Tuning a nanobody against OmpK

The surface this nanobody covers on OmpK, an outer membrane protein of Gammaproteobacteria, is mostly β-strand with a few loop residues. Aromatic side chains lie among polar and charged ones, offering both greasy patches and partners for hydrogen bonds and salt bridges.

Target sequence: QKVGLGSDINVPWFGKVGLNLYGTYDSNKKDWNGFQISTNWFKPFYFFENGSFISYQGYIDYQFGMEDEYSQASNGGAMFNGIYWHSDRFAVGYGLKGYKDIYGIKDTNSFKSTGFGHYLAVTYKF

Starting nanobody: QLQLVESGGGLVQPGGSLRLSCEASGFGYFPPKTGWYRQAPGKQRELVAFIYYKGSPNYADSVKGRFTISRDNAKNTVYLQMNSLRPEDTAIYYCATRVVDTRRPGYIEDYWGKGTPVTVSS

Every structure and binding change here is a computational prediction, not an observation. Residues are numbered sequentially along each chain, without an antibody numbering scheme.

At the start, the nanobody's first binding loop, CDR1, rests Pro32 on target Phe53 and pairs Lys33 with target Asp88. CDR2 meets target Phe47 and Asp88, while CDR3 sets Val100 and Thr102 against target Phe42. All swaps are in the nanobody, and each mutant is built on and compared with the best design so far, called the parent.

1. Relative to the parent, p.Lys33Ala with p.Gly106Tyr is predicted to disfavor complex formation. Alanine cannot make Lys33's salt bridge to target Asp88, and tyrosine adds a large ring to CDR3 where glycine only grazes target Tyr84, Ala91 and Thr123. Lost charge pairing or crowding could be responsible, but the mutant has no reliable pose to inspect. The parent stays.

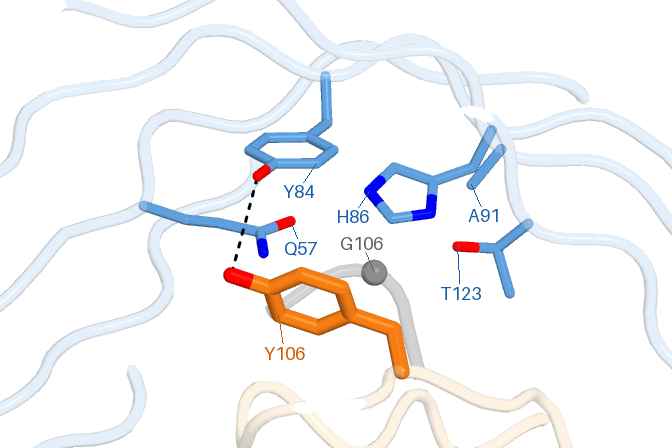
The p.Gly106Tyr swap, old residue in gray and new in orange, with target Gln57, Tyr84, Ala91 and Thr123 in blue. Each close-up shows one of several predicted models, with close polar atoms joined by dashes; some don't hold up in repeat predictions, and the text doesn't count them.

2. The binder bearing p.Val100Ile and p.Thr102Met outperforms the parent in the model. Ile100 keeps target Phe42 and also reaches Phe53. Met102 retains threonine's contacts with target Lys16 and Phe42, hydrogen bonds to Asn40 through its backbone, and extends to Val17 and Trp41. Broader nonpolar packing by CDR3 may explain the gain, though neither swap is isolated. This mutant becomes the parent.

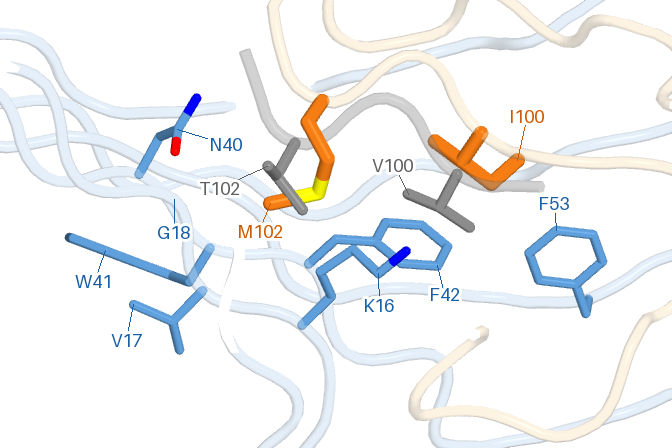
The p.Val100Ile and p.Thr102Met swaps with target Lys16, Asn40, Trp41, Phe42 and Phe53.

3. The predicted effect of p.Pro32Phe with p.Ile100Val is stronger binding. Where proline meets only target Phe53, Phe32 also covers Gly51, Ser52, Ser87 and Asp88. The restored Val100 touches target Phe42, Phe53 and His86. The pose shifts: binder Gly26 loses its backbone hydrogen bonds, while Phe27 settles on target Gly6 and Ser7, and binder Gly28 bonds to target Asp8. Replacing rigid proline may let CDR1 seat better. Both swaps carry forward.

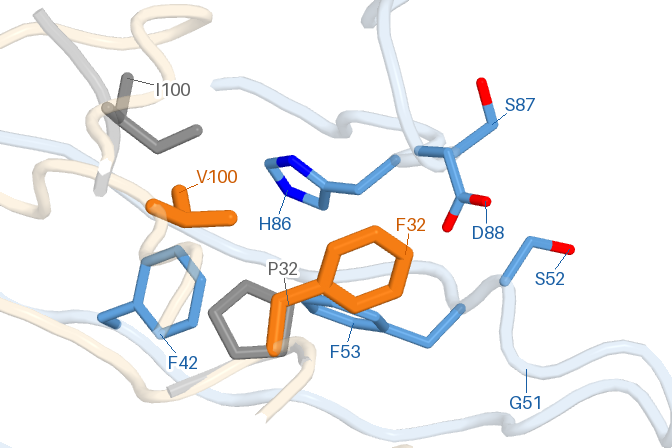
The p.Pro32Phe and p.Ile100Val swaps with target Phe42, Phe53, His86 and Asp88, the old binder laid onto the new pose.

4. Together, p.Phe32Pro and p.Met102Ile appear to compromise modelled binding severely. Pro32 touches target Phe47 and Phe53 but gives up the rest of the ring's footprint. The pose shifts, and binder Phe27 and Gly28 lose their hold on target residues 6 to 8. Ile102 leaves target Lys16 and gains Asn40, Trp41 and Gly58, so the more obvious losses lie in CDR1. Neither swap is kept.

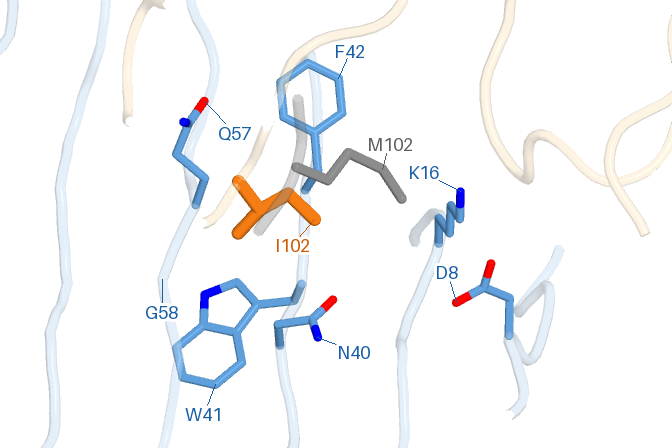
The p.Met102Ile swap with target Lys16, Asn40, Trp41, Phe42 and Gly58.

5. p.Lys54Val and p.Gly106Ile: predicted binding deteriorates versus the parent. Val54 in CDR2 still touches target Phe47. Ile106 fits against target Tyr84, Ala91 and nearby residues, but lacks the backbone hydrogen bond that Gly106 makes to target Thr123. Binder Phe27 also leaves target Gly6 and Ser7. The added bulk may unsettle more than it secures, and the parent stays.

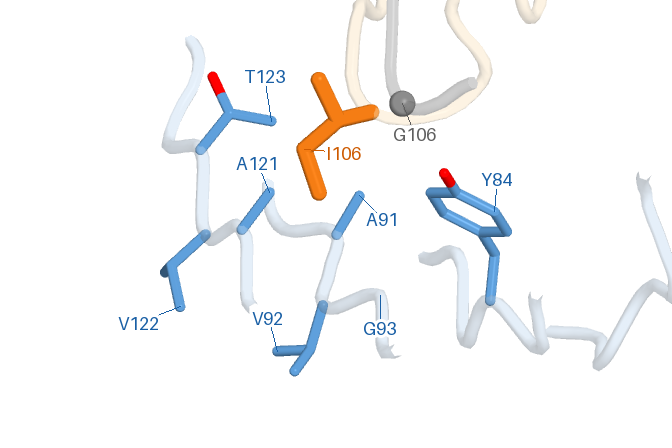
The p.Gly106Ile swap with target Tyr84, Ala91, Val92 and Thr123.

6. With p.Phe32Gly and p.Lys54Gly, the modelled complex seems more loosely bound. Neither glycine keeps a stable contact, so Phe32's packing around target Phe53 and Lys54's against target Phe47 both vanish. Binder Phe30 also slips off target Phe47. Lost surface and floppier loops are plausible causes. The mutant is dropped.

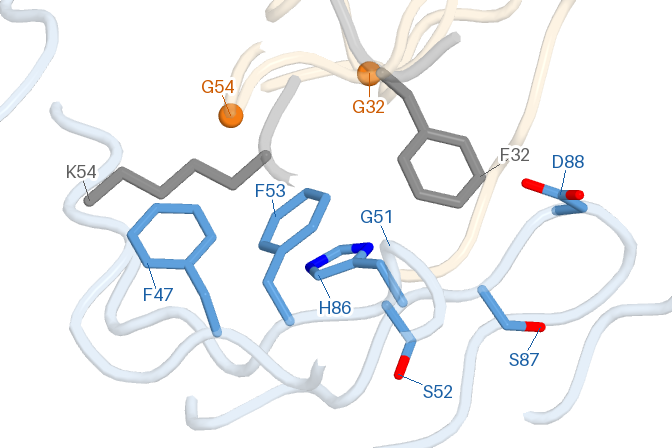
The p.Phe32Gly and p.Lys54Gly swaps with target Phe47, Gly51, Phe53 and Asp88.

7. Relative to the parent, p.Phe30Asp with p.Arg103Tyr is predicted to strongly disfavor complex formation. Phe30 in CDR1 lies on a hydrophobic patch of target Phe42, Pro44, Phe47 and Phe53. Aspartate keeps only Phe42 of these and touches target Lys16. In CDR3, Tyr103 leans on target Asn40, which arginine only brushes. Putting a charge on a greasy patch is the likelier culprit, though the swaps are not separated. Both are discarded.

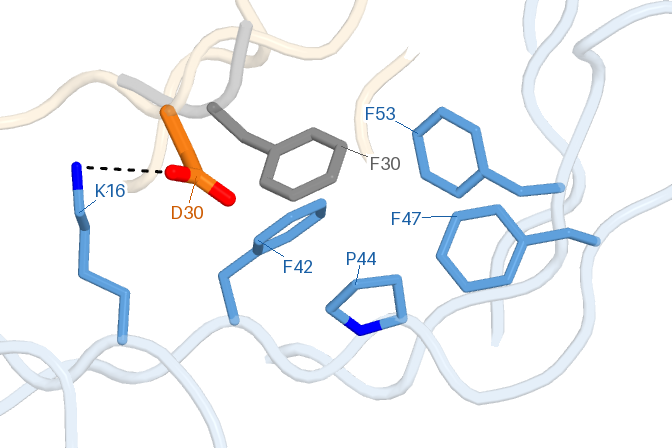
The p.Phe30Asp swap with target Lys16, Phe42, Pro44, Phe47 and Phe53.

8. The binder bearing p.Phe32Gln and p.Met102Ala performs like the parent in the model. Gln32 covers less than phenylalanine, but stays on target Phe53 and hydrogen bonds to the backbone of Gly51. Ala102 loses target Lys16, keeps Phe42 and bonds to Asn40 through its own backbone. Polar contacts may offset the lost packing, and a long side chain at 102 looks dispensable. The parent is retained.

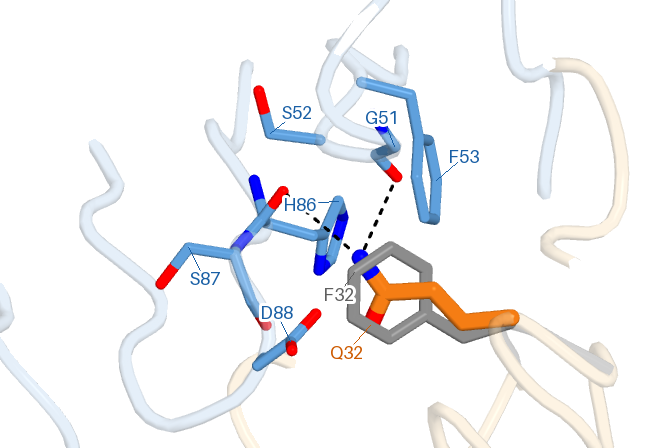
The p.Phe32Gln swap with target Gly51, Ser52, Phe53 and Asp88.

9. The expected effect of p.Phe32Arg with p.Glu109Asp is weaker binding. Arg32 keeps target Phe53, bonds to the backbones of Gly51 and Ser87, and forms a salt bridge with Asp88. Either acid at CDR3 position 109 only skims target Lys125. These contacts do not explain the decline, although partly burying a flexible, charged side chain may be costly. Neither swap is kept.

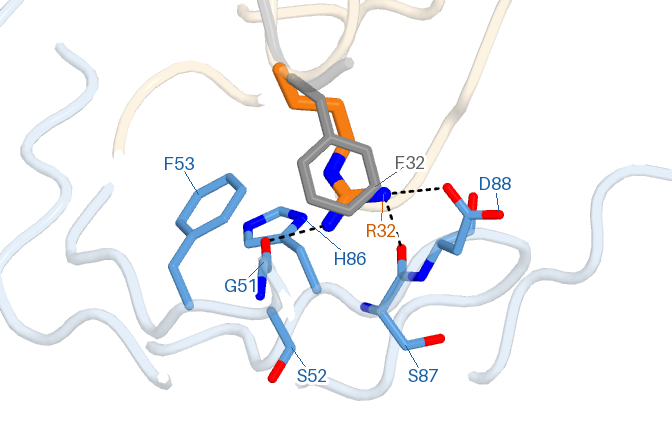
The p.Phe32Arg swap with target Gly51, Phe53, Ser87 and Asp88.

10. In the model, p.Pro31Ile with p.Phe32Trp appears to be neutral. Binder position 31 has no lasting contact before or after. Trp32 covers much the same site as phenylalanine, trading target Ser52 for His86 and adding a hydrogen bond to the Gly51 backbone. The site seems to have room for a larger ring without rewarding it. The parent stays.

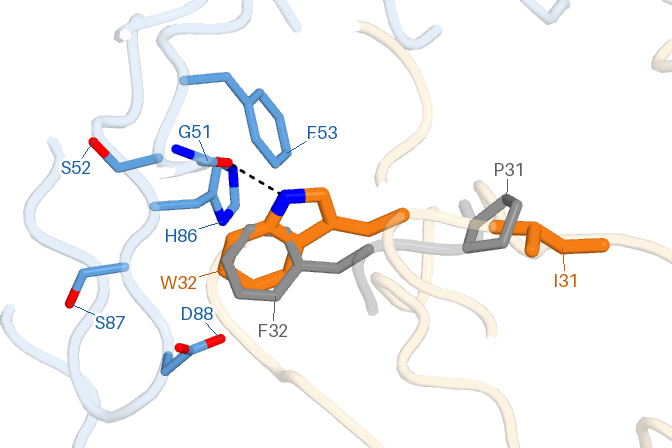
The p.Pro31Ile and p.Phe32Trp swaps with target Gly51, Phe53, His86 and Asp88.

11. p.Tyr29Glu and p.Met102Tyr: computed binding deteriorates versus the parent. Tyr29 in CDR1 lightly touches target Asp8 and Lys16, whereas glutamate holds on to neither. Tyr102 meets the same target Lys16 and Phe42 as methionine, so its ring finds no new partner. Binder Phe27 loses target Gly6 and Ser7, suggesting that the cost may be partly indirect. The mutant is set aside.

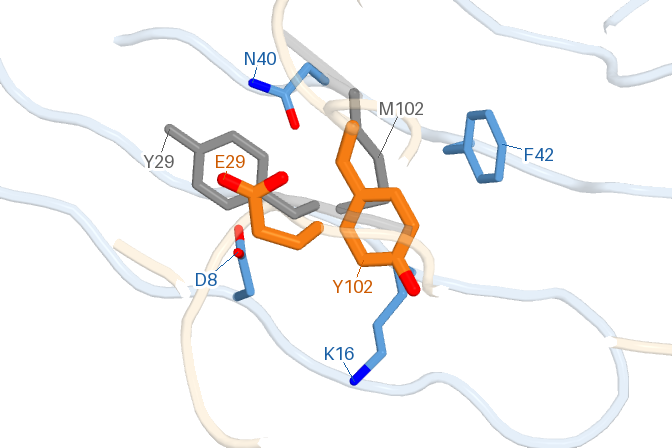
The p.Tyr29Glu and p.Met102Tyr swaps with target Asp8, Lys16, Asn40 and Phe42.

12. With p.Phe32Trp and p.Tyr52Arg, the predicted complex seems just as tightly bound. Trp32 retains target Phe53, Ser87 and Asp88. In CDR2, Arg52 replaces tyrosine's hydrogen bond to target Asp88 with a salt bridge, but loses Asn50. Binder Phe30 leaves target Phe47 and Phe53 and gains Lys16. Gains and losses may roughly cancel, and the parent is retained.

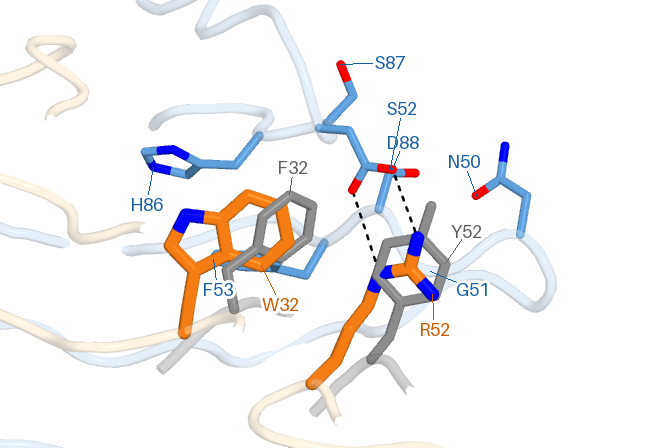
The p.Phe32Trp and p.Tyr52Arg swaps with target Asn50, Gly51, Phe53 and Asp88.

13. Relative to the parent, p.Phe32Pro with p.Pro57Gly is predicted to disfavor complex formation by a wide margin. Position 57 in CDR2 has no stable contact either way. Pro32 again reaches only target Phe47 and Phe53, and the pose shifts. Binder Phe27 and Gly28 release target residues 6 to 8, and the CDR1 backbone bonds to target Asn10 and Lys16 instead. The resemblance to mutant 4 points toward Pro32. Both swaps are dropped.

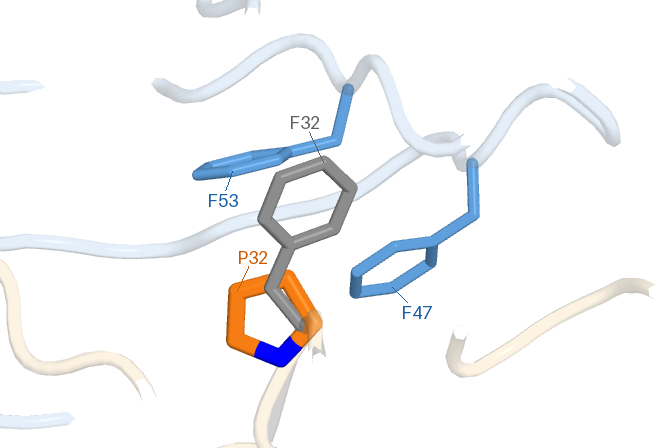
The p.Phe32Pro swap with target Phe47 and Phe53, the old binder laid onto the new pose.

14. The binder bearing p.Phe32Pro and p.Arg104Pro falls far short of the parent in the model. It gives up the ring that spans target Phe53 and Asp88. Arg104 has no lasting target contact, but proline there could distort CDR3. No dependable pose emerges, so the new contacts are unknown. The parent stays.

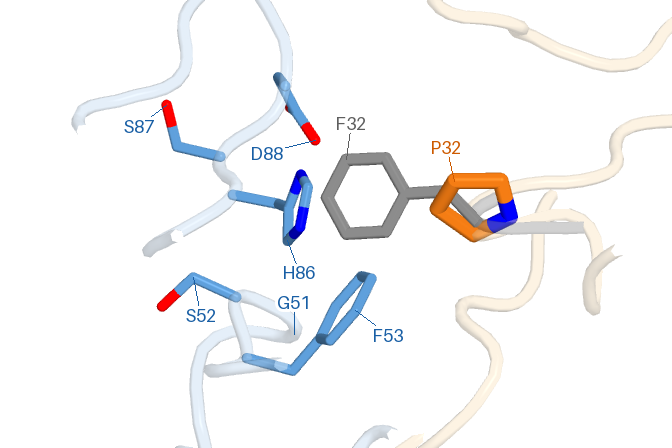
The p.Phe32Pro swap with target Gly51, Phe53, Ser87 and Asp88, the mutant laid onto the parent's pose.

15. The predicted effect of p.Arg103Met with p.Glu109Gly is weaker binding. Before and after, position 103 only grazes target Asn20, Tyr22 and Asn40, and position 109 only grazes target Lys125. The local contacts offer no explanation, though farther away binder Phe30 loses target Phe47. Neither swap carries forward.

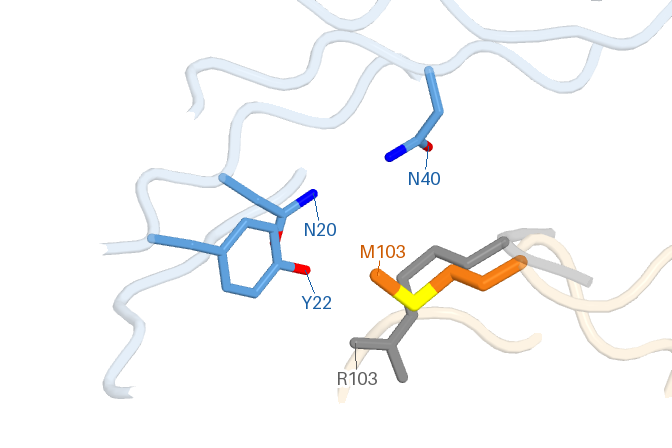
The p.Arg103Met swap with target Asn20, Tyr22 and Asn40.

16. Together, p.Phe30Tyr and p.Gly106Ala appear to compromise modelled binding. Tyr30 keeps most of the hydrophobic patch but exchanges target Phe47 for Lys16. Ala106 preserves the backbone bond to target Thr123 and adds contact with Tyr84. Meanwhile, binder Phe32 loses target Gly51 and Ser52. Even an extra hydroxyl or methyl may nudge the loops out of their best fit. The mutant is discarded.

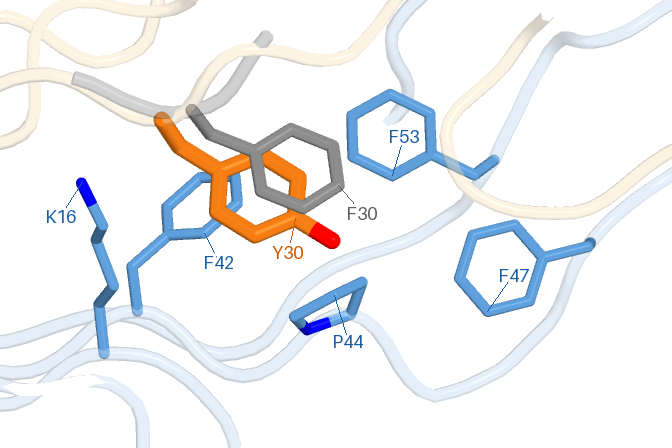
The p.Phe30Tyr swap with target Lys16, Phe42, Pro44, Phe47 and Phe53.

17. p.Phe27His and p.Arg98Asp: predicted binding holds steady versus the parent. Histidine lies on target Gly6, Ser7 and Asp8 as phenylalanine does, suggesting that either flat ring serves. In CDR3, Arg98 bonds to the backbone of target Asp88 but sits near the like charge of target Arg89. Asp98 pairs with target Lys125 instead. Better charge matching may offset the packing that binder Phe30 and Phe32 lose. The parent is retained.

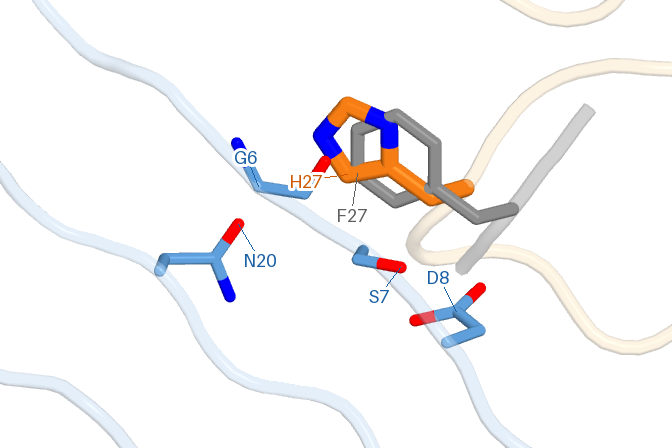
The p.Phe27His swap with target Gly6, Ser7, Asp8 and Asn20.

18. With p.Met102Thr and p.Tyr107Phe, the modelled complex seems more tightly bound. Thr102 keeps target Phe42 but loses Lys16. Tyr107, also in CDR3, only brushes target Thr123, and phenylalanine there makes no stable contact. The contacts do not account for the gain, and neither swap can be credited alone. Both are kept.

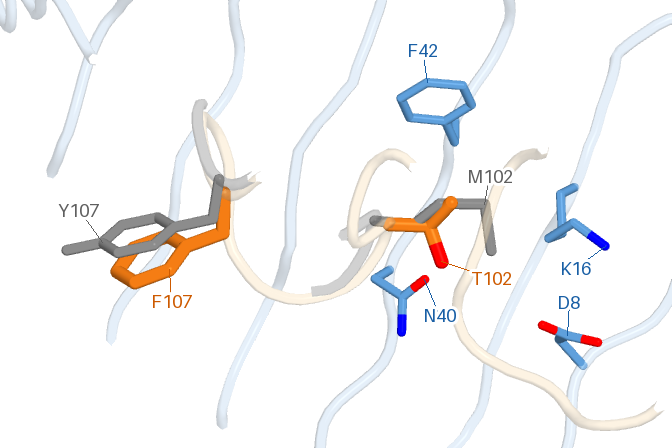
The p.Met102Thr and p.Tyr107Phe swaps with target Asp8, Lys16, Asn40 and Phe42.

Mutant 18 is the best design overall and is predicted to bind far better than the start. Positions 100 and 102 have returned to their original residues, leaving only p.Pro32Phe and p.Tyr107Phe.

Final nanobody: QLQLVESGGGLVQPGGSLRLSCEASGFGYFPFKTGWYRQAPGKQRELVAFIYYKGSPNYADSVKGRFTISRDNAKNTVYLQMNSLRPEDTAIYYCATRVVDTRRPGFIEDYWGKGTPVTVSS

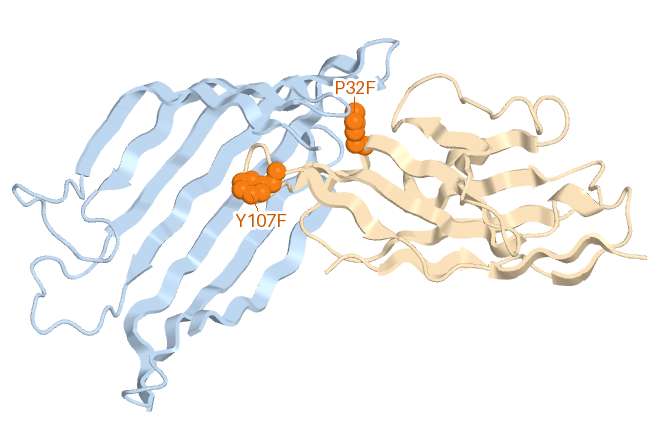
The final complex, with OmpK in pale blue, the nanobody in pale orange and the side chains from p.Pro32Phe and p.Tyr107Phe as orange spheres.

What does OmpK want from a binder? Every mutant carries paired swaps, so preferences at single positions are inferences. The predictions favor a CDR1 with Phe30 on the patch of target Phe42, Pro44, Phe47 and Phe53, and a flat ring at 27 over target Gly6 and Ser7. At 32 they favor a sizeable, uncharged side chain against target Phe53: phenylalanine, with tryptophan or glutamine as plausible alternatives.

Around that core, the favored design engages target Asp88 with Lys33 and Tyr52, and target Phe47 with Tyr53 and Lys54. In CDR3, modest side chains at 100 and 102 suffice against target Phe42. Binder Pro105 nestles among target Tyr59, Phe80 and Tyr84, while binder Gly106 bonds through its backbone to target Thr123.

The predictions argue most strongly against proline at 32 and, on less evidence, aspartate at 30. Mutants with glycine or arginine at 32, tyrosine at 30, or any tested replacement of Arg103 or Gly106 also fare worse in the model, even when they gain contacts.